Student: The target is a nuclear transport factor 2 family protein: MRLASSLMGFALATLVAFPSFAVEKAEIENELTAYNDRYNEIIRDYDLDAFVALYNDTPLWIAPDTPPVAGLDVPRGTFGFIIQNEGFLTHSFDELFVSDDGTQAVMIGRYDLDVEKAGAQAEGTYLFVLQRNGEGWDIVVDMFNQHKAE

The starting minibinder is: KFALPISKSAFKRQAKEIFKANDPEKLFNVASALMGEPTEEEKEEFLREAKRLHAEYGPEEGFDRMMEYIVNLVLKHRPGVTREDLAFLLEEDD

Predicted structure:
Amino acid sequence: MRLASSLMGFALATLVAFPSFAVEKAEIENELTAYNDRYNEIIRDYDLDAFVALYNDTPLWIAPDTPPVAGLDVPRGTFGFIIQNEGFLTHSFDELFVSDDGTQAVMIGRYDLDVEKAGAQAEGTYLFVLQRNGEGWDIVVDMFNQHKAE
Amino acid sequence: KFALPISKSAFKRQAKEIFKANDPEKLFNVASALMGEPTEEEKEEFLREAKRLHAEYGPEEGFDRMMEYIVNLVLKHRPGVTREDLAFLLEEDD
């Protein structure tokens, strides 16, 4: 008798949570689609302060052939180089993974970099680990590879 | 520390091609990925040195000497960067 009541209470709580979870995930996916649009807008506007503000205080930067580097100096320096040389960078994501509790996401996509003034052209795969911060999201890991030219 | 917006091998290959083409302004733009914001005087000295090394030593030996110049310049400007971080500039291509 007592076990049957406990199982029914648990099952009811599970059923109520299921629809709410599915709606929240779709809303988060919309948020992160808008996030990607804002990322590209910040880049087009050459807004260095807004770019750095996309990251948490101690992000990991994982560039090709280089051990992870923590902190904001590398993101700031990298976009500073792009701005200084009038370069172009775009991101388009293909995969989005959202944690069950909606507090973390992984965004995987393609980047295109063109800094003609410095002879730097590249395309590749980027991966963001994103952490919810209030109503927004921070990049906590920024990792990318570079696809071979041709 | 530092990181590049492209792979180290691609960076060095581009720097080599630009030096061989005797384009010191473009070479300076490449090097700015490592140096940040140099002064106007530092830019003018960089341009003069790139031209001198190309003229005196030619495209191959001049490039090796130019990479050593760039390494020393970065180490002077960036106290958090080590010579080991920049060793790829001084190594032979694979």
């Amino acid at each position: 008798m007592r076990l049957a009541s406990s199982l029914m209470g648990f099952a009811l709580a599970t059923l109520v949570a299921f629809p709410s979870f599915a709606v929240e995930k779709a809303e988060i996916e919309n948020e992160l689609t808008a996030y990607n649009d804002r990322y590209n807008e910040i880049i087009r506007d050459y807004d260095l302060d807004a770019f750095v503000a996309l990251y948490n205080d101690t992000p990991l930067w994982i560039a090709p052939d280089t051990p992870p580097v923590a902190g904001l100096d590398v993101p700031r320096g990298t976009f500073g180089f792009i701005i200084q040389n009038e370069g172009f960078l775009t991101h388009s994501f293909d995969e989005l993974f959202v944690s069950d509790d909606g507090t973390q996401a992984v965004m995987i996509g393609r980047y295109d970099l063109d800094v003609e003034k410095a002879g730097a052209q590249a395309e590749g795969t980027y991966l963001f680990v994103l952490q919810r911060n209030g109503e927004g999201w921070d990049i906590v890991v920024d990792m990318f590879n570079q696809h071979k030219a041709e | 520390k530092f990181a590049l917006p492209i792979s180290k091998s691609a960076f060095k290959r581009q720097a080599k091609e630009i030096f061989k083409a005797n384009d010191p302004e473009k070479l300076f733009n490449v090097a700015s990925a490592l140096m940040g914001e140099p002064t106007e005087e530092e830019k003018e000295e960089f341009l003069r040195e790139a031209k001198r090394l190309h003229a005196e030593y030619g495209p191959e030996e001049g490039f090796d000497r130019m990479m050593e110049y760039i390494v020393n310049l970065v180490l002077k400007h960036r106290p958090g960067v080590t010579r080991e971080d920049l060793a790829f500039l001084l190594e032979e291509d694979d």

Tutor: All structures and effects on binding here are computed from a model's assessment of the interface, not measured.

Student: The first step is Lys1Arg + Ala33Val. The binder's Lys1 rests on target Val69, and its Ala33, in helix 2, on target Phe81. What does this do to the interaction?

Tutor: It is predicted to loosen it, so the starting design stays. Arg1 only grazes Val69, while Val33 still meets Phe81. Lost packing or a branched side chain straining the helix could be responsible.

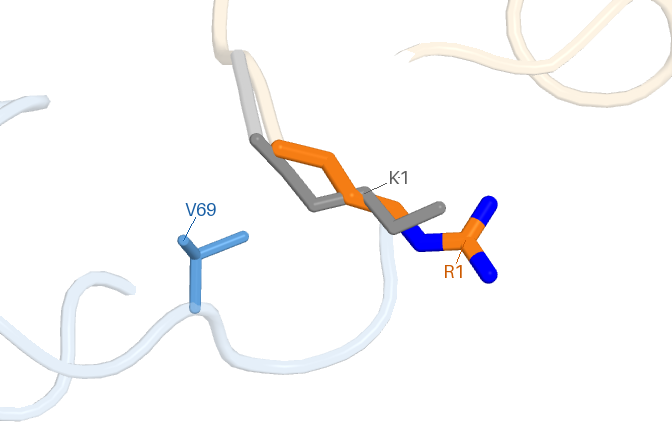
Lys1Arg beside target Val69, with the old side chain gray, the new one orange and target residues blue. The close-ups each come from a single predicted structure, whose polar contacts are dashed; the text follows the consensus of the predictions, so the two can differ.

Student: The binder's loop residue Ile6 sits against target Ala120, and its Ser32, in helix 2, hydrogen-bonds to target Asn85. Does the Ile6Leu + Ser32Gly variant lose affinity?

Tutor: Yes, the predicted loss is large. Leu6 reaches target Ala120 and Ala122, but Gly32 has no hydroxyl for Asn85, and binder Gln14 comes off target Gly119. Either substitution might contribute.

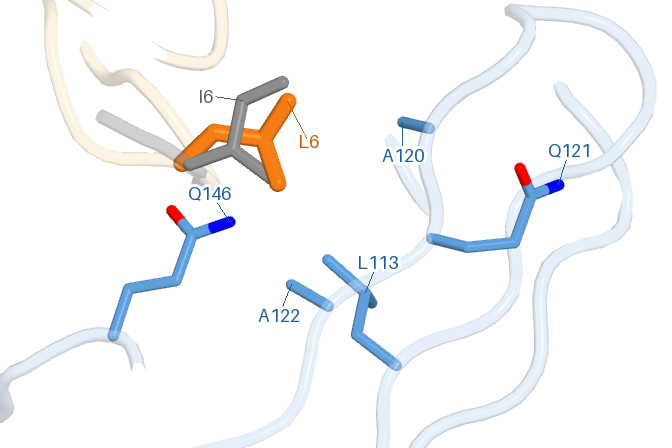
Ile6Leu among target Leu113, Ala120, Ala122 and Gln146.

Student: Is Ser32Gly alone, at that same Asn85 contact, expected to enhance or reduce affinity?

Tutor: To reduce it, so we keep the starting design. Gly32 just brushes target Phe81, and the missing hydrogen bond or a floppier helix probably explains the loss. The pair fares worse still, suggesting that Ile6Leu adds its own cost there.

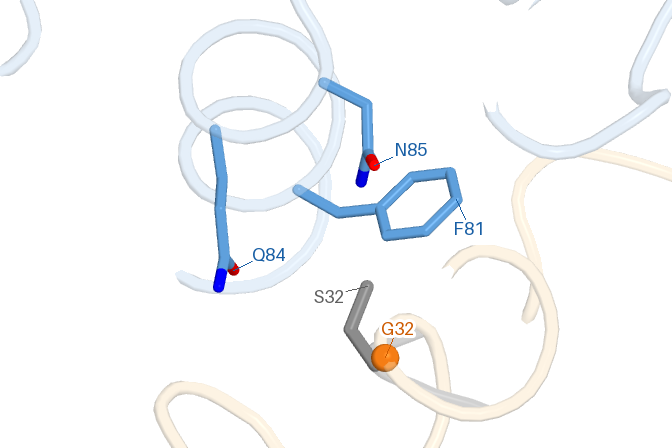
Ser32Gly near target Phe81, Gln84 and Asn85.

Student: In binder helix 2, Asn29 contacts target Asn85, Lys117 and Ala118 and hydrogen-bonds to the Lys117 backbone. The binder's loop residue Gly36 skims target Gln84. What does Asn29Ile + Gly36His do?

Tutor: It greatly loosens the predicted interaction and is dropped. The binder cannot be placed reliably, so its new contacts are unknown. Isoleucine lacks asparagine's hydrogen-bonding amide, but replacing a loop glycine could also hurt.

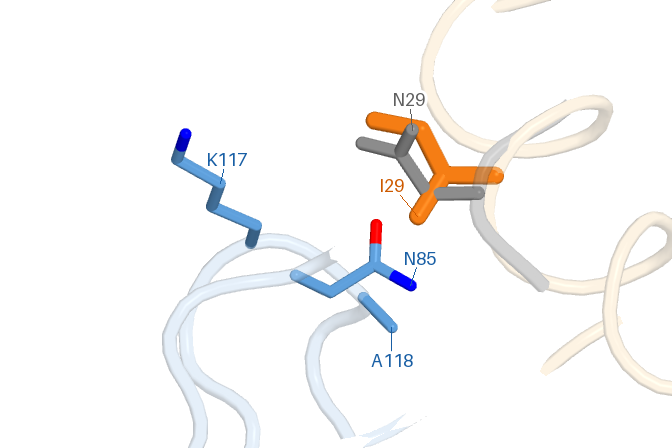
Asn29Ile with target Asn85, Lys117 and Ala118.

Student: Lys8, in binder helix 1, lightly touches target Asp65 and Thr66, and Val30, in binder helix 2, lies against target Ala118. Does Lys8Leu + Val30Leu lose affinity?

Tutor: No, it gains predicted affinity and becomes the best design so far. Leu8 settles against Asp65 and hydrogen-bonds to it through its own backbone, while Leu30 keeps Ala118. Binder Ala3 now meets target Gly77 and Thr78, and binder Gln14 bonds to the target's Gly119 backbone, though binder Ser32 loses its hydrogen bond. The fit may be closer overall, but neither substitution can take sole credit.

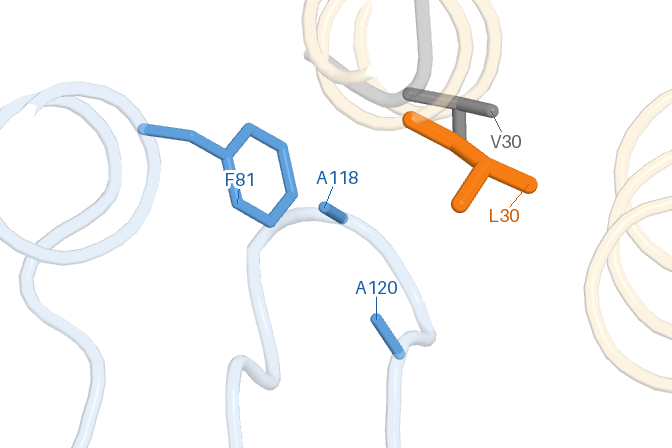
Val30Leu near target Phe81, Ala118 and Ala120.

Student: Ala55, in binder helix 3, has no lasting target contact. Is Ala55Glu expected to enhance or reduce affinity?

Tutor: Neither, and it is not kept. Glu55 also stays clear of the target, which probably makes its charge unimportant.

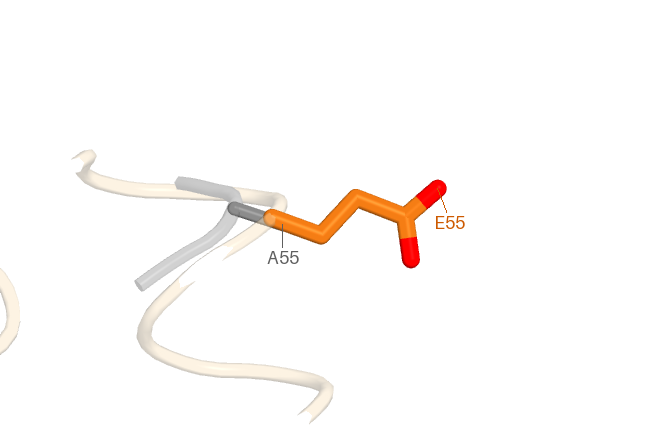
Ala55Glu, with no target residue close enough to draw.

Student: The binder's loop residue Leu4 grazes target Thr78 and Phe144, and its Leu30 rests on target Ala118. What does Leu4Ile + Leu30Phe do?

Tutor: It sharply loosens the modelled interaction. Ile4 brushes only Thr78, while Phe30 spreads over target Ala118, Gly119 and Ala120. The binder's Ile6, Lys26 and Asn29 lose target Ala120, Lys117 and Asn85, respectively. The ring may push its neighbours off, though its effect isn't isolated.

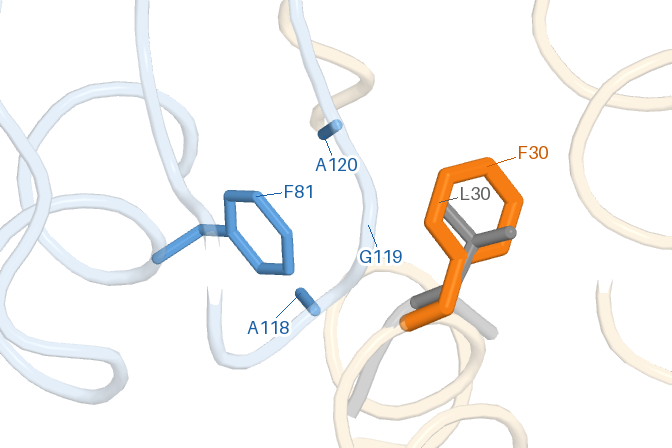
Leu30Phe beside target Phe81, Ala118, Gly119 and Ala120.

Student: Ala3, in the binder's opening loop, lies against target Gly77 and Thr78. Does Ala3Leu lose affinity?

Tutor: Yes, predicted affinity falls, so alanine stays. Leu3 meets target Val74 instead, and the same three contacts of Ile6, Lys26 and Asn29 disappear. Extra bulk here seems to unsettle the rest of the interface.

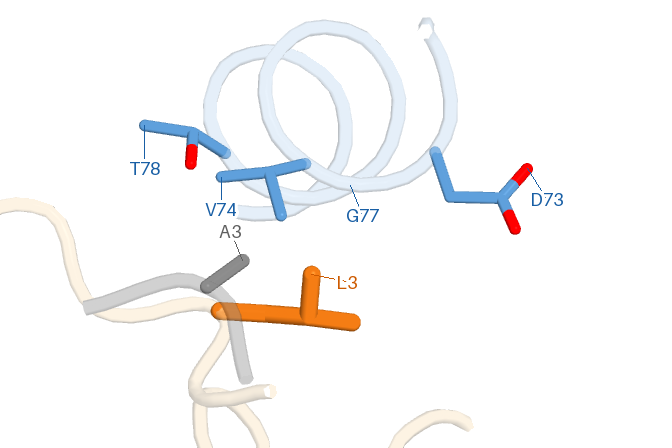
Ala3Leu near target Asp73, Val74, Gly77 and Thr78.

Student: Glu60, in binder helix 4, makes no stable contact with the target. Is Glu60Asp expected to enhance or reduce affinity?

Tutor: It is expected to do neither, and Glu60 stays. Asp60 doesn't engage the target either, so shortening the side chain presumably matters little.

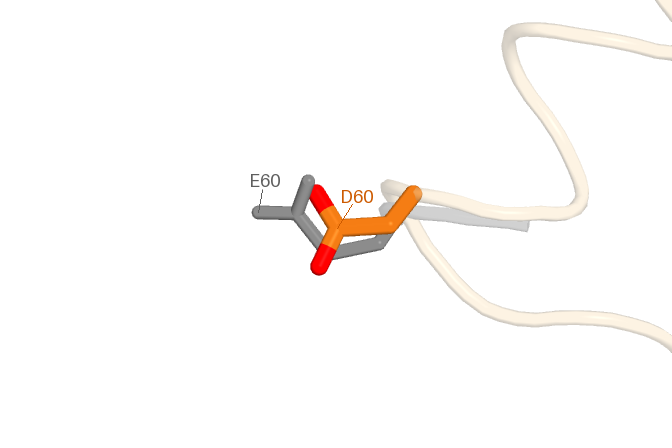
Glu60Asp, with no target residue within drawing range.

Student: Gln14, in binder helix 1, hydrogen-bonds to the target's Gly119 backbone, and binder Ala33 touches target Phe81. What does Gln14Lys + Ala33Asn do?

Tutor: It loosens the predicted interaction. Lys14 touches Gly119 without the bond, Asn33 remains on Phe81, and binder Ala3 leaves target Gly77 and Thr78. The cost could come from the missing bond or from putting a polar amide against an aromatic ring.

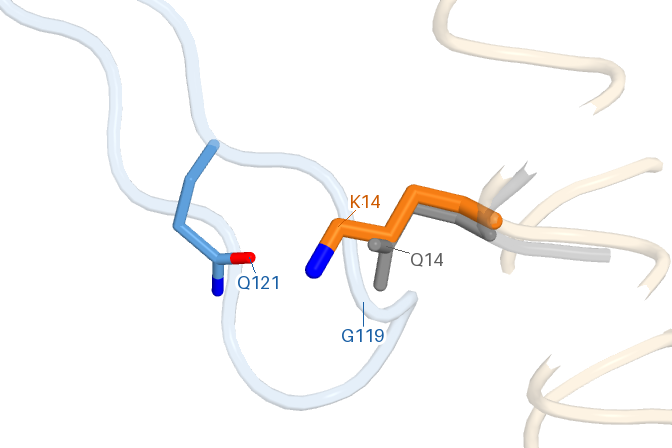
Gln14Lys beside target Gly119 and Gln121.

Student: Binder Leu8 lies against target Asp65 and bonds to it through the binder backbone. Does Leu8Gln lose affinity?

Tutor: No, it is predicted to gain affinity, making this the best design so far. Gln8 keeps both interactions, while binder Ala3 loses its packing with target Gly77 and Thr78, and binder Pro5 with target Leu113. The contacts don't explain the gain, though a polar amide may suit the acidic neighbour better than leucine does.

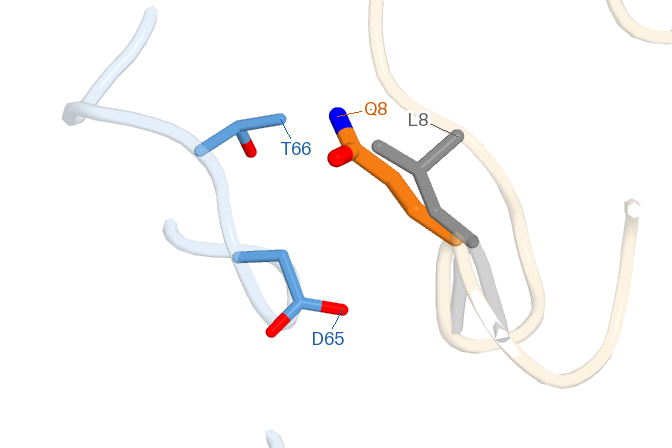
Leu8Gln beside target Asp65 and Thr66.

Student: Ile18, in binder helix 1, only skims target Ala118 and Gly119. Is Ile18Arg expected to enhance or reduce affinity?

Tutor: To reduce it greatly. Arg18 just reaches Gly119, binder Gln14 loses its bond there, and the binder's Ile6 and Lys26 come off target Ala120 and Ala118, respectively. Isoleucine may support the surrounding packing in a way that a long, charged side chain cannot.

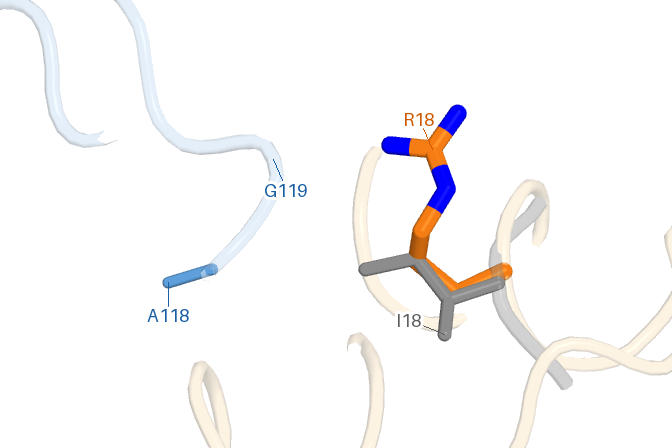
Ile18Arg near target Ala118 and Gly119.

Student: Ala10, in binder helix 1, grazes target Gln146, while the binder's loop residue Met35 has no steady partner on the target. What does Ala10Asp + Met35Pro do?

Tutor: It tightens the predicted interaction, and both substitutions join the best design so far. Asp10 hydrogen-bonds to Gln146, as a carboxylate readily does with an amide. Pro35 stays off the target but might stiffen its loop, so either could help.

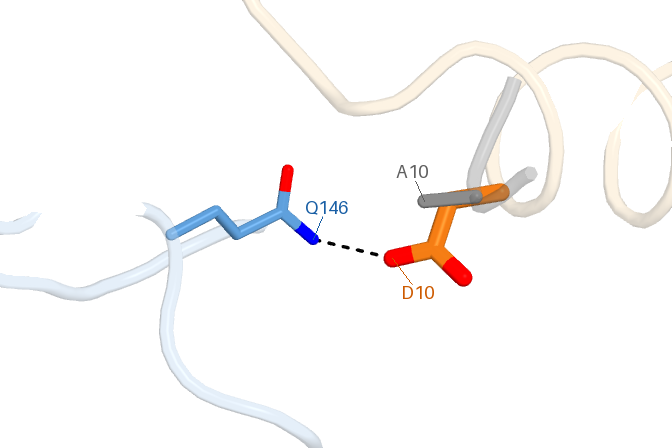
Ala10Asp beside target Gln146.

Student: Binder Ala3 now lightly touches target Trp61, Ala63, Thr66 and Val74, and binder Leu4 brushes target Ala63 and Phe144. Does Ala3Trp + Leu4Phe lose affinity?

Tutor: Yes, computed affinity drops steeply. Both rings make only glancing contacts, and binder Gln8 loses its hold on target Asp65. They seem to displace that part of the binder without finding a snug fit themselves.

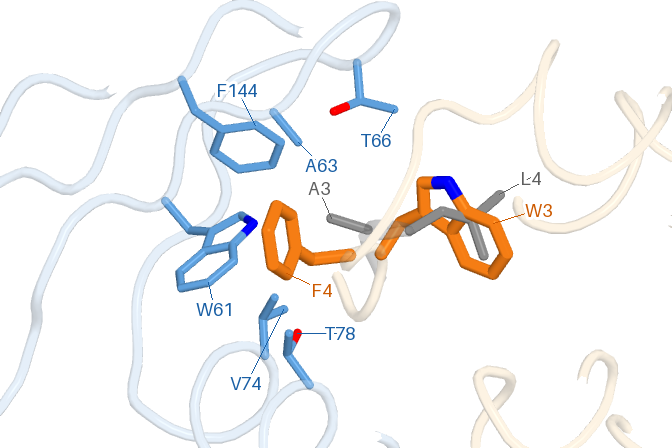
Ala3Trp + Leu4Phe among target Trp61, Ala63, Thr66, Val74, Thr78 and Phe144.

Student: Binder Asp10 bonds to target Gln146, and binder Leu30 sits on target Ala118. Is Asp10Ser + Leu30Trp expected to enhance or reduce affinity?

Tutor: To reduce it. Ser10 keeps the bond, but Trp30 only grazes target Phe81 and Ala118, and binder Ile6 loses target Ala120. New contacts, including a salt bridge from binder Lys26 to target Glu116, don't compensate. Tryptophan is plausibly too large, although losing the charge of Asp10 may also count.

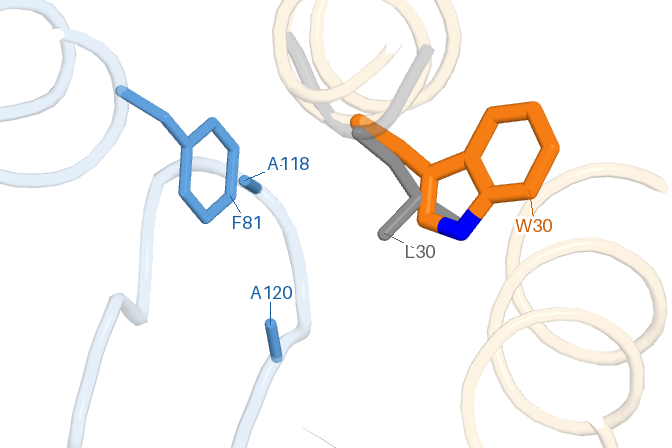
Leu30Trp near target Phe81, Ala118 and Ala120.

Student: The binder's Asn22, in a loop, and Asp85, in helix 5, both lack stable target contacts. What does Asn22Asp + Asp85Glu do?

Tutor: Nothing notable; the predicted interaction holds, and neither is kept. Both new residues remain off the interface, which likely explains it.

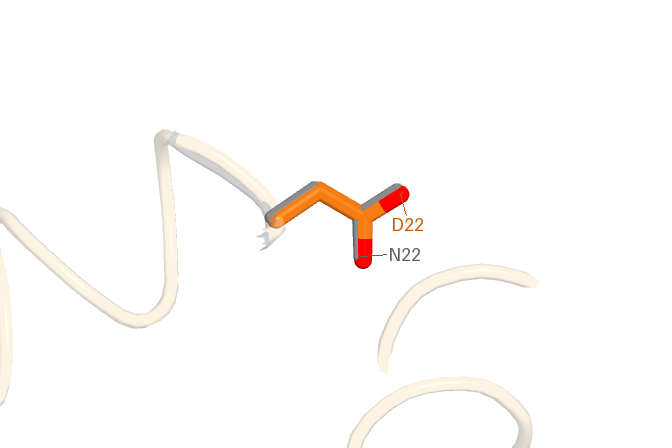
Asn22Asp, with no target residue near enough to show.

Student: Binder Ile6 rests on target Ala120, and binder Ser32 again has its hydrogen bond to target Asn85. Does Ile6Asn + Ser32Met lose affinity?

Tutor: Yes, the predicted loss is large, so both are dropped. The binder shifts, leaving Asn6 skimming target Trp61, Thr66 and Val74, and Met32 brushing target Gln84. Binder Gln8 and Lys26 lose target Asp65 and Lys117, respectively. Removing a hydrophobic contact and a hydrogen bond together probably unseats it.

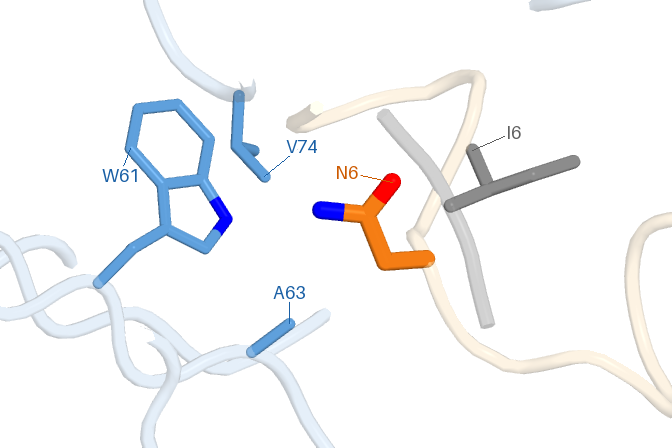
Ile6Asn near target Trp61, Ala63 and Val74, with the old binder laid onto the new pose.

Student: Which design comes out best overall?

Tutor: The one carrying Lys8Gln + Ala10Asp + Val30Leu + Met35Pro, with a confidently modelled interface and far better predicted binding than the start: KFALPISQSDFKRQAKEIFKANDPEKLFNLASALPGEPTEEEKEEFLREAKRLHAEYGPEEGFDRMMEYIVNLVLKHRPGVTREDLAFLLEEDD

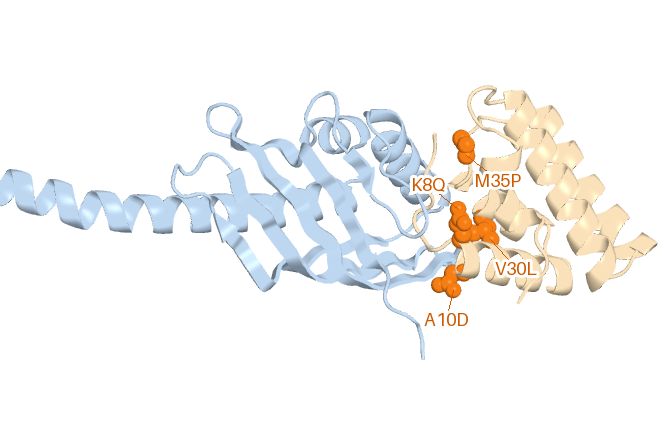
The final complex, with the target pale blue, the binder pale orange and side chains that differ from the start as orange spheres.

Student: What does this target want from a binder?

Tutor: The predictions favor modestly sized nonpolar side chains on its hydrophobic surface: binder Pro5 and Ala33 on target Phe81, Ile6 on target Ala120, and Leu30 on target Ala118, with Ile18 alongside.

They also favor polar binder residues around that patch. Ser7, through its backbone, and Asp10 bond to target Gln146, while Gln8 lies against target Asp65 and bonds through its backbone. The amides of Gln14 and Asn29 reach the target backbone at Gly119 and Lys117, and Ser32 bonds to target Asn85. Binder Lys26 lies along target Lys117 and Ala118.

They argue against bulk at binder position 3, aromatic rings at 30, arginine at 18 and replacing Ile6, Gln14, Asn29 or Ser32, though much of that evidence comes from paired substitutions. Changes made only away from the interface leave predicted affinity about the same.